The binder, an antibody Fv, covers a surface of the UPF0225 protein Rmet_0111 from Cupriavidus metallidurans where a loop bearing prolines and aspartates runs beside strands with aromatic and aliphatic side chains. Every structure and binding verdict here is computed from a model of the interface, not measured.

Target sequence: MTNKGRAGTGPAPCPCGNGAYDTCCGRFHRGEASPPTAEALMRSRYSAYVLGDVSWLRQTWHASTCPPDLSADPGTNWLGLTVKSHAQQDATHATVEFVARYKVGGRAHRLHELSRFVFESREPGEASRWLYVDGDLREPA

Starting binder: VH: QVQLVQSGAEVKKPGASVKVSCKASGYTFIRHYIHWVRQAPGQGLEWMGYINPYLGITKYNEKFKGKATMTSDTSASTAYMELSSLRSDDTAVYYCARTSKKSAAFAYWGQGTTVTVSS VL: DIVMTQSPSTLSASVGDRVTITCKASQSIKKDLAWYQQKPGKAPKLLISDASTLQSGVPSRFSGSGSGTEFTLTISSLQPDDFATYFCQQYLQTPWTFGQGTKLEIK

Backbone model:
Amino acid sequence: MTNKGRAGTGPAPCPCGNGAYDTCCGRFHRGEASPPTAEALMRSRYSAYVLGDVSWLRQTWHASTCPPDLSADPGTNWLGLTVKSHAQQDATHATVEFVARYKVGGRAHRLHELSRFVFESREPGEASRWLYVDGDLREPA
Amino acid sequence: QVQLVQSGAEVKKPGASVKVSCKASGYTFIRHYIHWVRQAPGQGLEWMGYINPYLGITKYNEKFKGKATMTSDTSASTAYMELSSLRSDDTAVYYCARTSKKSAAFAYWGQGTTVTVSS
Amino acid sequence: DIVMTQSPSTLSASVGDRVTITCKASQSIKKDLAWYQQKPGKAPKLLISDASTLQSGVPSRFSGSGSGTEFTLTISSLQPDDFATYFCQQYLQTPWTFGQGTKLEIK
Repeated sequence: MTNKGRAGTGPAPCPCGNGAYDTCCGRFHRGEASPPTAEALMRSRYSAYVLGDVSWLRQTWHASTCPPDLSADPGTNWLGLTVKSHAQQDATHATVEFVARYKVGGRAHRLHELSRFVFESREPGEASRWLYVDGDLREPA
Repeated sequence: QVQLVQSGAEVKKPGASVKVSCKASGYTFIRHYIHWVRQAPGQGLEWMGYINPYLGITKYNEKFKGKATMTSDTSASTAYMELSSLRSDDTAVYYCARTSKKSAAFAYWGQGTTVTVSS
Repeated sequence: DIVMTQSPSTLSASVGDRVTITCKASQSIKKDLAWYQQKPGKAPKLLISDASTLQSGVPSRFSGSGSGTEFTLTISSLQPDDFATYFCQQYLQTPWTFGQGTKLEIK
């Protein structure tokens, strides 16, 4: 977990680009509310990658697709997130198209994905929530 | 069936570099990390690090930082590990490995690539 | 780093014997422990994950137990195919580390 003082001292911007962390993704990360839409979840997961919050990534990942070796990666320099579209196909299925930019070892990377989300319980007996399943990668032109 | 097929054995001189490949099949390549494990002759196993092919993000055991460089080519479903500035104590078998879907134990292993460094 | 220490380093046994290999972690690894079998010239083969979960296709004479810092691999009735080297490995935190190995030899 990132140092709360670093994320919570003053009006730190949210990594996802939507205002202040404490009133945007931070409230989800602290468990004060659940992301109300797949887009809100996706933005909160991007912020978790930036902050190294592996716990948030794991708990919001569909169990069938979550990597068991998921680990924090402090060597990545995240550069930004652009949400290109979002669509809710029905009450329990949604997609979000986004572009994330980052550097690894000084080399620029661009992740363009149409991501699939479901609204269901992650484990038997848990409340339903939006969960990331997987997605289709789109190569830049 | 999940398979990891590695490139063949290499004989190198000190100071050279070598790039070992690990071609994956039978699963969605970007959905699983590829780990690298080293075994020096007559010795135990050492975890070297991983690459996350989805993001291209790597993590290295500190012992191998600067020695090993891990990359992947998602269009070829192939992971690579390059060893630089080879020394005789880099002589080893190098394995790629992948976890199961449910546990971080290594359920799948490549056949191993023997790298021999001699003058 | 979490140090994994196996005992014994070498074990001589006969077909039909019950053998036990111990793995100790320098700090708690909960149940995040695997056991591997390795024969000369071959890649390791996963036998046990999560301390006690037997992998598909592994004979039922293999079993694992333990949690925290002390773990065991047991072979209830040793068969000729079981003479190999065995490694434990923790995957609670990076760097992931292996025990030094236990060579199981025919007596």

Numbering runs sequentially along each chain. Binder residues are marked VH or VL, and unmarked residues belong to the target. The parent sequence is the best design so far.

## Round 1

VH Y50Q/L55V/I57N replaces a tyrosine against Ser71, a leucine against Tyr49, Trp78 and Tyr102, and an isoleucine against Asp73 and Thr76. Is the variant expected to keep, gain or lose binding?

It is likely to lose binding. The new amides hydrogen-bond to Ser71 and Asp73, but VH Val55 reaches only Tyr102. The polar gains probably cannot repay the lost packing.

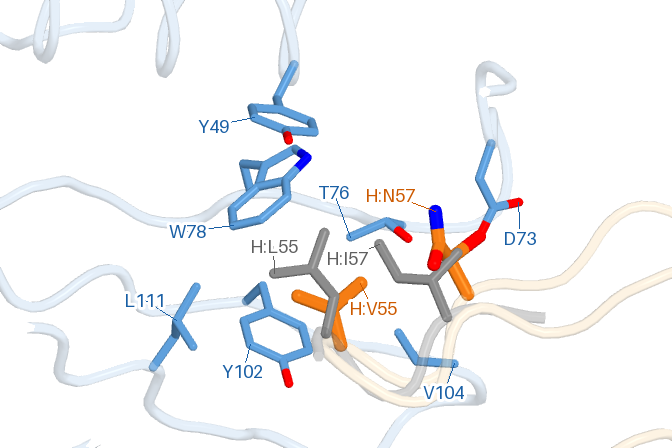
VH L55V/I57N near Tyr49, Asp73, Trp78 and Tyr102, with old side chains gray, new ones orange and target residues blue. Here and below, any dashes link polar atoms that lie close in one sampled model; the text follows the consensus of the predictions, so the two can differ.

## Round 2

Imagine VH H32R/T99V, replacing a histidine without steady contact and a threonine against Asp69. How would affinity compare?

Predicted affinity is slightly higher, and both changes carry forward. VH Arg32 skims Ser64 through Pro68, VH Val99 covers Pro68 as well as Asp69, and VH Tyr33 gains a hydrogen bond to the Ser71 backbone. Valine's methyl group plausibly suits the proline ring better than threonine's hydroxyl, though either change could be responsible.

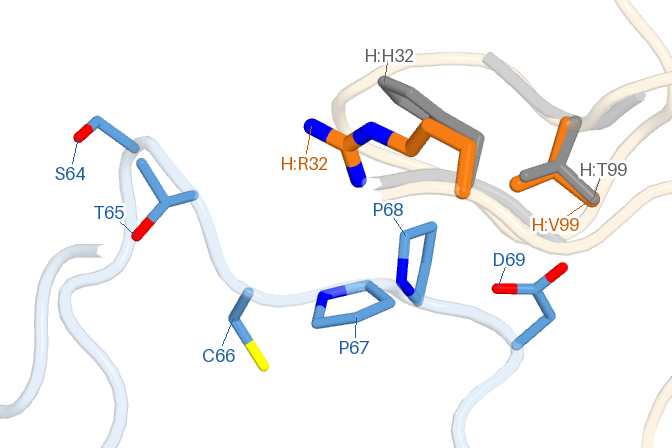
VH H32R/T99V beside Ser64 through Asp69.

## Round 3

VH Arg31 forms a salt bridge with Glu113 and hydrogen bonds to Tyr132 and Gly135, VH Arg32 skims the loop, and VH Tyr33 contacts Asp69 through Ser71. Would you expect VH R31F/R32Q/Y33N to help engagement?

No, it is predicted to hinder engagement severely. VH Phe31 trades those bonds for packing against Asp134 and Gly135, VH Gln32 makes no steady contact, and VH Asn33 bonds to Asp69. Neighboring packing also fades, suggesting a broadly loosened interface.

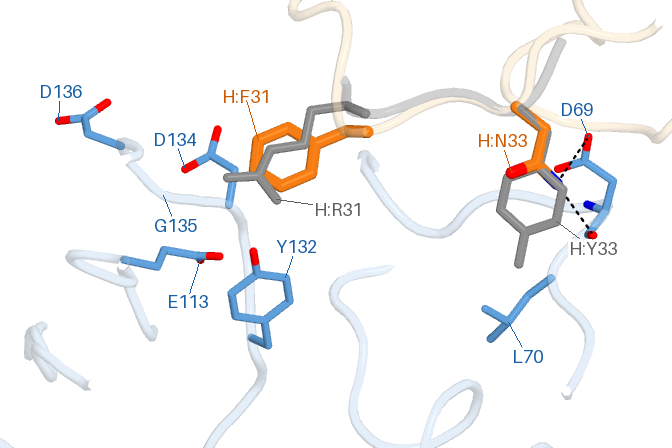
VH R31F/Y33N near Asp69, Glu113, Asp134 and Gly135.

## Round 4

VH Y33K/G56I/V99T alters the tyrosine along Asp69 through Ser71, a glycine grazing Tyr102 and Val104, and the valine against Pro68 and Asp69. Should binding hold, rise or fall?

It is likely to hold, and the parent sequence stays. VH Lys33 hydrogen-bonds to Ser71 and the Asp69 backbone, and VH Ile56 reaches His109. Lost packing at Pro68, Ser71 and Thr76 may cancel these gains.

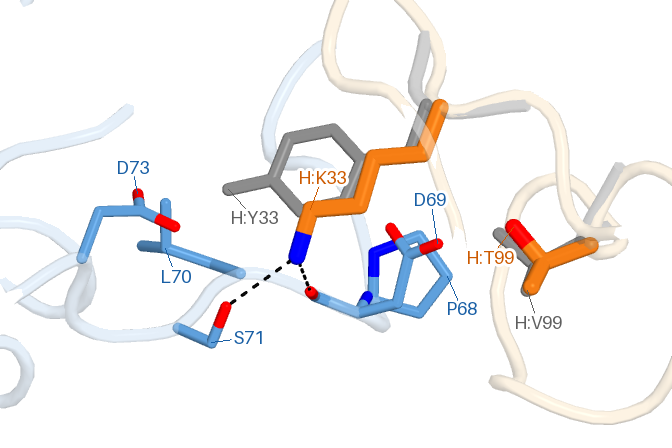
VH Y33K/V99T near Pro68, Asp69 and Ser71.

## Round 5

VH Tyr54 lies against Leu111 and Leu137 and hydrogen-bonds to Glu113, while VH Ile57 meets Asp73, Thr76 and Val104. How would affinity compare after VH Y54K/I57L?

Predicted affinity is far lower. The model cannot place the binder reliably, so no contacts explain the drop. Lysine may be a poor substitute for a ring that offers both flat packing and a hydroxyl.

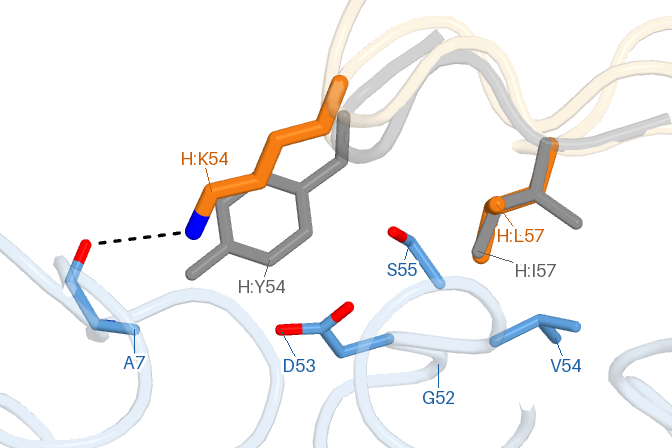
VH Y54K/I57L near Gly52 through Ser55, with the parent overlaid on the variant's pose.

## Round 6

VH Arg32 brushes the loop, VH Val99 rests on Pro68 and Asp69, and VL Asp32 has no steady partner. Would VH R32Q/V99T with VL D32N help?

No, modelled engagement is much poorer, with no dependable binding arrangement. Both residues gained in round 2 are removed, which may weaken the hold on the loop.

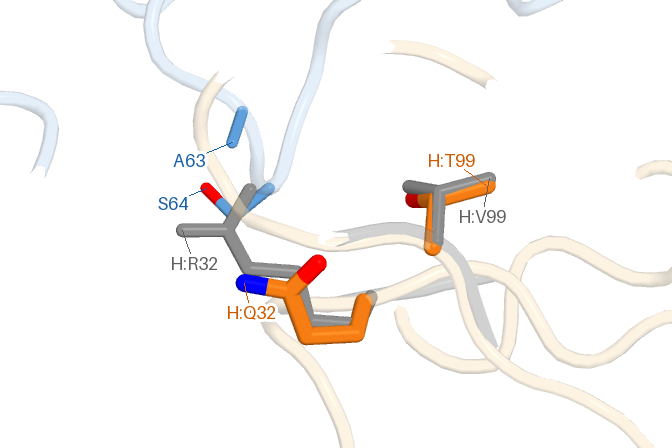
VH R32Q/V99T near Ala63 and Ser64, with the parent overlaid on the variant's pose.

## Round 7

VH I30T/R32H replaces an isoleucine against Leu137 and the arginine along the loop. Is binding expected to be kept, gained or lost?

A loss is likely. Neither new residue makes steady contact, and VH Leu55 exchanges Trp78 for Leu111. New hydrogen bonds from VH Lys59 to Ser71 and Ala72 apparently do not compensate.

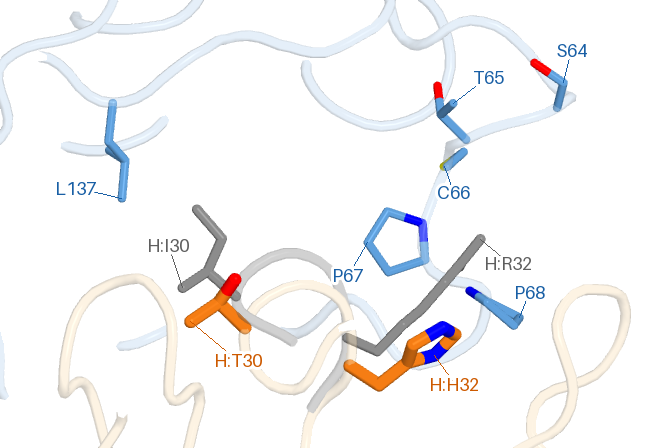
VH I30T/R32H near Leu137 and Ser64 through Pro68.

## Round 8

Picture VH Y33S/K101E/S103T, changing the tyrosine along Asp69 through Ser71 and two residues lightly touching the loop around Pro68. Where would affinity stand?

It is predicted to fall far below that of the parent sequence. All three new residues only graze the target, and VH Leu55 loses Tyr102. Serine may be too short to fill the tyrosine's place.

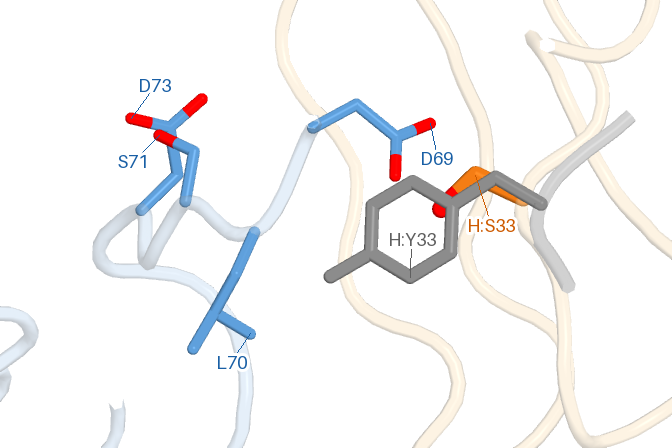
VH Y33S near Asp69, Leu70 and Ser71.

## Round 9

VH R31F/Y33N/K101D replaces the arginine bonded to Glu113, Tyr132 and Gly135, the tyrosine along Asp69 through Ser71, and a lysine skimming the loop. Would you expect it to help?

Yes, it is predicted to help, and this becomes the parent sequence. VH Asn33 hydrogen-bonds to Asp69, while VH Phe31 and VH Asp101 touch only lightly, so contacts hardly explain the gain. Round 3 shares two of these changes, which suggests that keeping VH Arg32, adding VH Asp101, or both makes the difference.

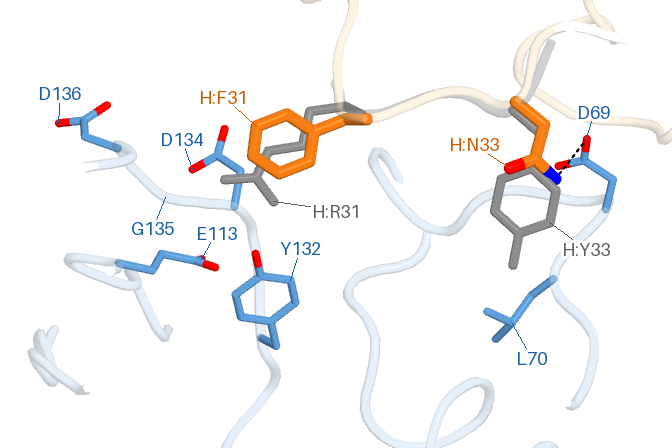
VH R31F/Y33N near Asp69, Glu113, Tyr132 and Gly135.

## Round 10

VH Ile30 sits against Leu137, and VH Gly56 just reaches Val104. Should VH I30V/G56L keep, gain or lose binding?

It is likely to lose binding. VH Val30 retains Leu137 and VH Leu56 adds His109, but VH Arg32 loses a hydrogen bond to the Thr65 backbone. That loss or the smaller valine may be the cost.

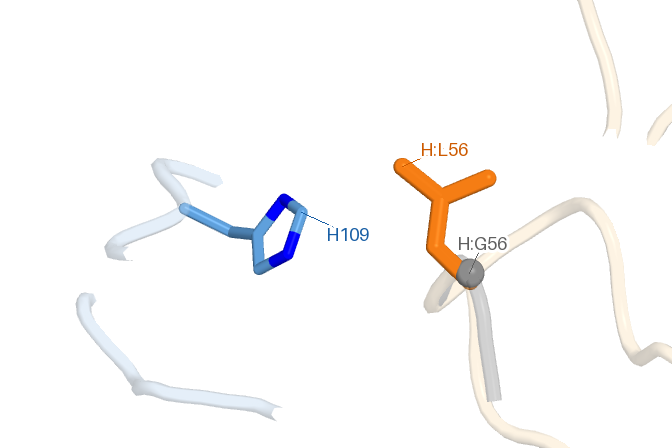
VH G56L beside His109.

## Round 11

Imagine VH G56L/I57T with VL D32N. The glycine grazes Val104, the isoleucine leans on Asp73, and the aspartate lacks steady contact. How would affinity compare?

Predicted affinity is higher, and all three changes carry forward. VH Leu56 meets His109, VH Thr57 hydrogen-bonds to Asp73 while packing against Val104, and VL Asn32 stays unengaged. Threonine's hydroxyl and methyl seem suited to this mixed patch. The leucine also appears in round 10, so it does not guarantee a gain.

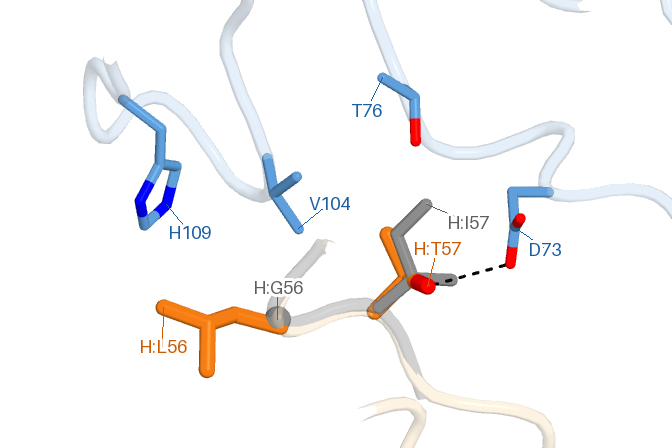
VH G56L/I57T near Asp73, Val104 and His109.

## Round 12

Neither VH Thr28 nor VL Lys31 steadily touches the target. Would VH T28N with VL K31N help engagement?

No, predicted engagement seems unaffected, and the parent sequence stays. VH Asn28 only brushes Gly135 and VL Asn31 finds no partner, so both probably lie outside the core interface.

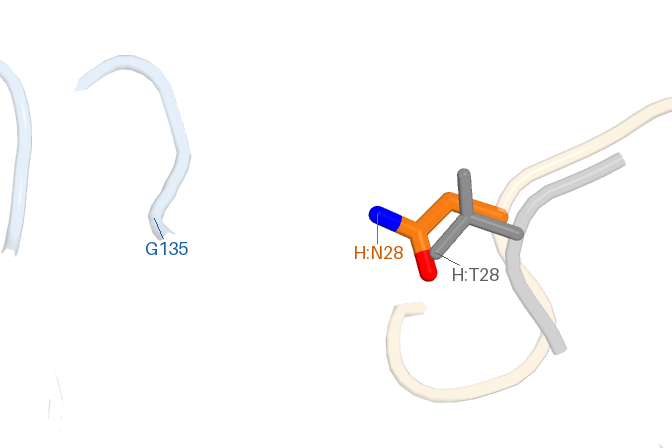
VH T28N beside Gly135.

## Round 13

VH Ser103 grazes Pro68, VH Ala104 fits against Pro68 and Asp69, and VL Trp96 rests on Asp69. Should binding hold, rise or fall with VH S103Y/A104F and VL W96Y?

It is likely to fall sharply. The new VH rings keep similar contacts, but VL Tyr96 leaves Asp69, and VH Asn33 loses its hydrogen bond there. Extra bulk or the missing tryptophan may distort the pocket around this aspartate.

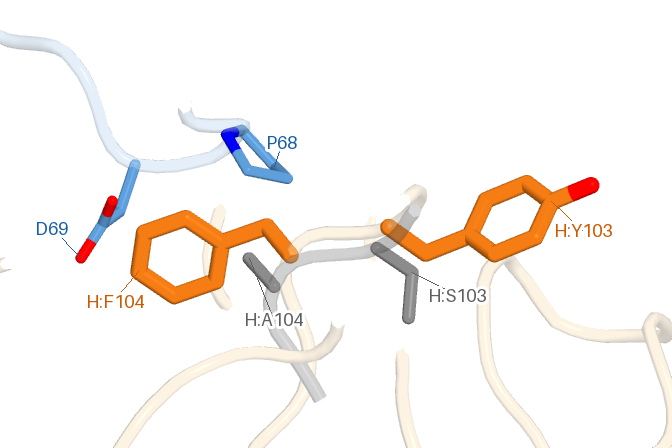
VH S103Y/A104F near Pro68 and Asp69.

## Round 14

Consider VH F31R/R32H with VL N32F. VH Phe31 brushes Pro67, Tyr132 and Gly135, VH Arg32 skims Thr65 and Pro67, and VL Asn32 is unengaged. How would affinity compare?

Predicted affinity is roughly unchanged, and the changes are not kept. VH Arg31 recovers its Glu113 salt bridge and its hydrogen bonds, while the other new residues lack steady contact. Gaining one arginine may offset losing the other.

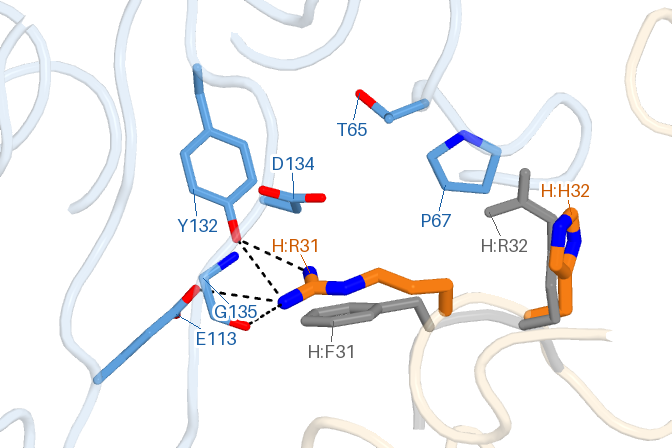
VH F31R/R32H near Pro67, Glu113, Tyr132 and Gly135.

## Round 15

VH Y50A/V99K/A104F replaces a tyrosine lightly touching Ser71 and Ala72 and two small residues against Pro68 and Asp69. Would you expect it to help?

No, it is predicted to hinder binding greatly, and the binder's placement becomes uncertain. Although lysine could in principle pair with Asp69, two larger side chains may leave the loop no room.

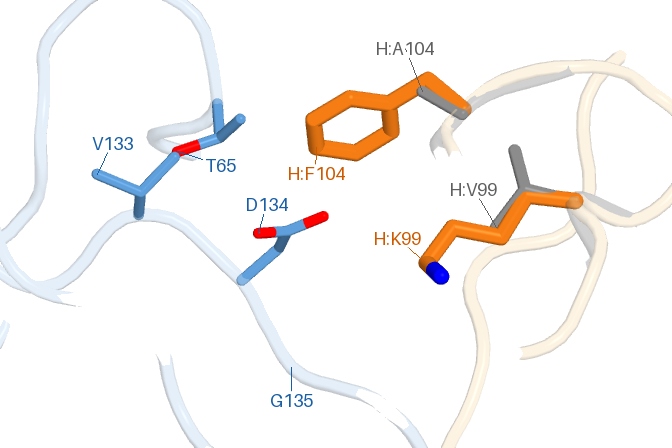
VH V99K/A104F near Thr65 and Val133 through Gly135, with the parent overlaid on the variant's pose.

## Round 16

VH Tyr54 engages Leu111 and Glu113, VH Leu55 nestles among Tyr49, Trp78 and Tyr102, and VH Ser103 grazes Pro68. Should VH Y54N/L55W/S103L keep, gain or lose binding?

A large loss is likely. No trustworthy complex emerges, leaving the cause open. Asparagine lacks tyrosine's packing surface, and tryptophan may overfill the leucine's site.

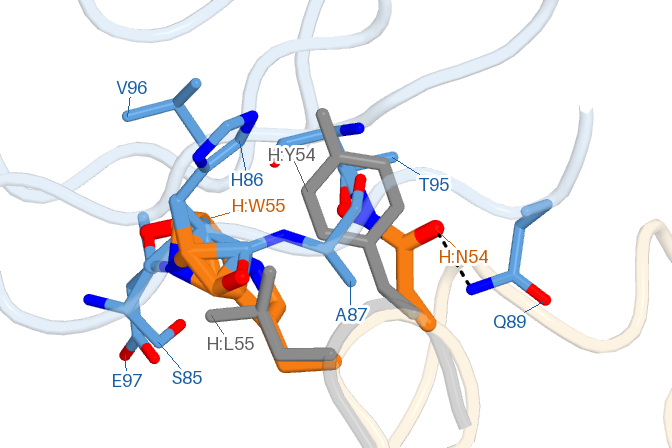
VH Y54N/L55W near His86, Gln89 and Glu97, with the parent overlaid on the variant's pose.

## Round 17

Imagine VH R32F/D101Y/A104N. The arginine skims Thr65 and Pro67, the aspartate brushes Cys66 and Pro68, and the alanine sits against Pro68 and Asp69. How would affinity compare?

Predicted affinity is far lower, and the modelled position is too uncertain to interpret. Crowding is plausible, since rounds 13 and 15 also enlarge VH Ala104, though always alongside other changes.

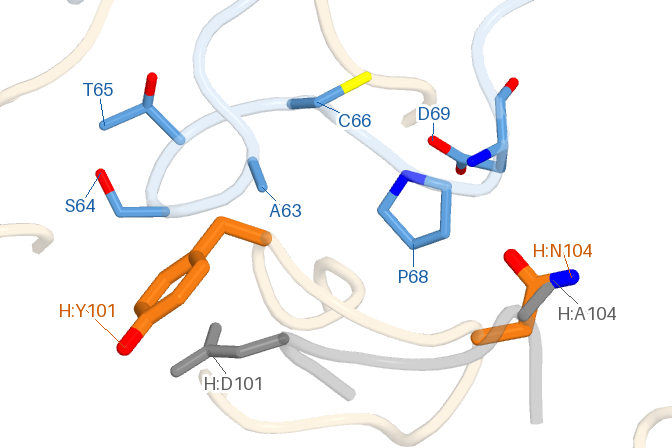
VH D101Y/A104N near Cys66, Pro68 and Asp69.

## What the target wants

The best design comes from round 11 and is predicted to bind far better than the start. It carries VH R31F/H32R/Y33N/G56L/I57T/T99V/K101D and VL D32N.

Final binder: VH: QVQLVQSGAEVKKPGASVKVSCKASGYTFIFRNIHWVRQAPGQGLEWMGYINPYLLTTKYNEKFKGKATMTSDTSASTAYMELSSLRSDDTAVYYCARVSDKSAAFAYWGQGTTVTVSS VL: DIVMTQSPSTLSASVGDRVTITCKASQSIKKNLAWYQQKPGKAPKLLISDASTLQSGVPSRFSGSGSGTEFTLTISSLQPDDFATYFCQQYLQTPWTFGQGTKLEIK

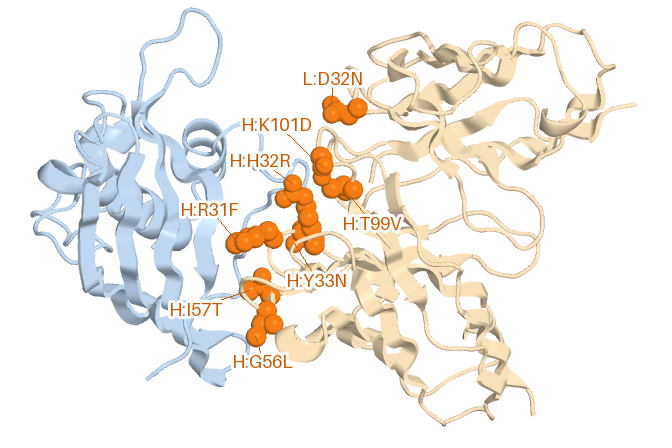
The final complex, with the target pale blue, the binder pale orange and side chains that differ from the start as orange spheres.

Because every round combines changes, preferences at single positions are inferences. Around Pro68 and Asp69, the predictions favor small nonpolar side chains, VH Val99 and VH Ala104, with VL Trp96 alongside and hydrogen-bond donors at VH Asn33 and VH His35.

Across the strands, they favor hydrophobic packing with well-placed hydroxyls: VH Ile30 on Leu137, VH Tyr54 on Leu111 and Glu113, and VH Leu55 among Tyr49, Trp78 and Tyr102. VH Leu56 on His109 fares well in company with VH Thr57, which spans Asp73 and Val104.

The predictions disfavor variants that enlarge VH Ala104, put lysine at VH 99, or replace VH Tyr54 or VH Leu55. At VH 32 they lean toward arginine and away from glutamine, with histidine tolerated in one combination. New hydrogen bonds are no assurance of better predicted binding when existing packing is given up.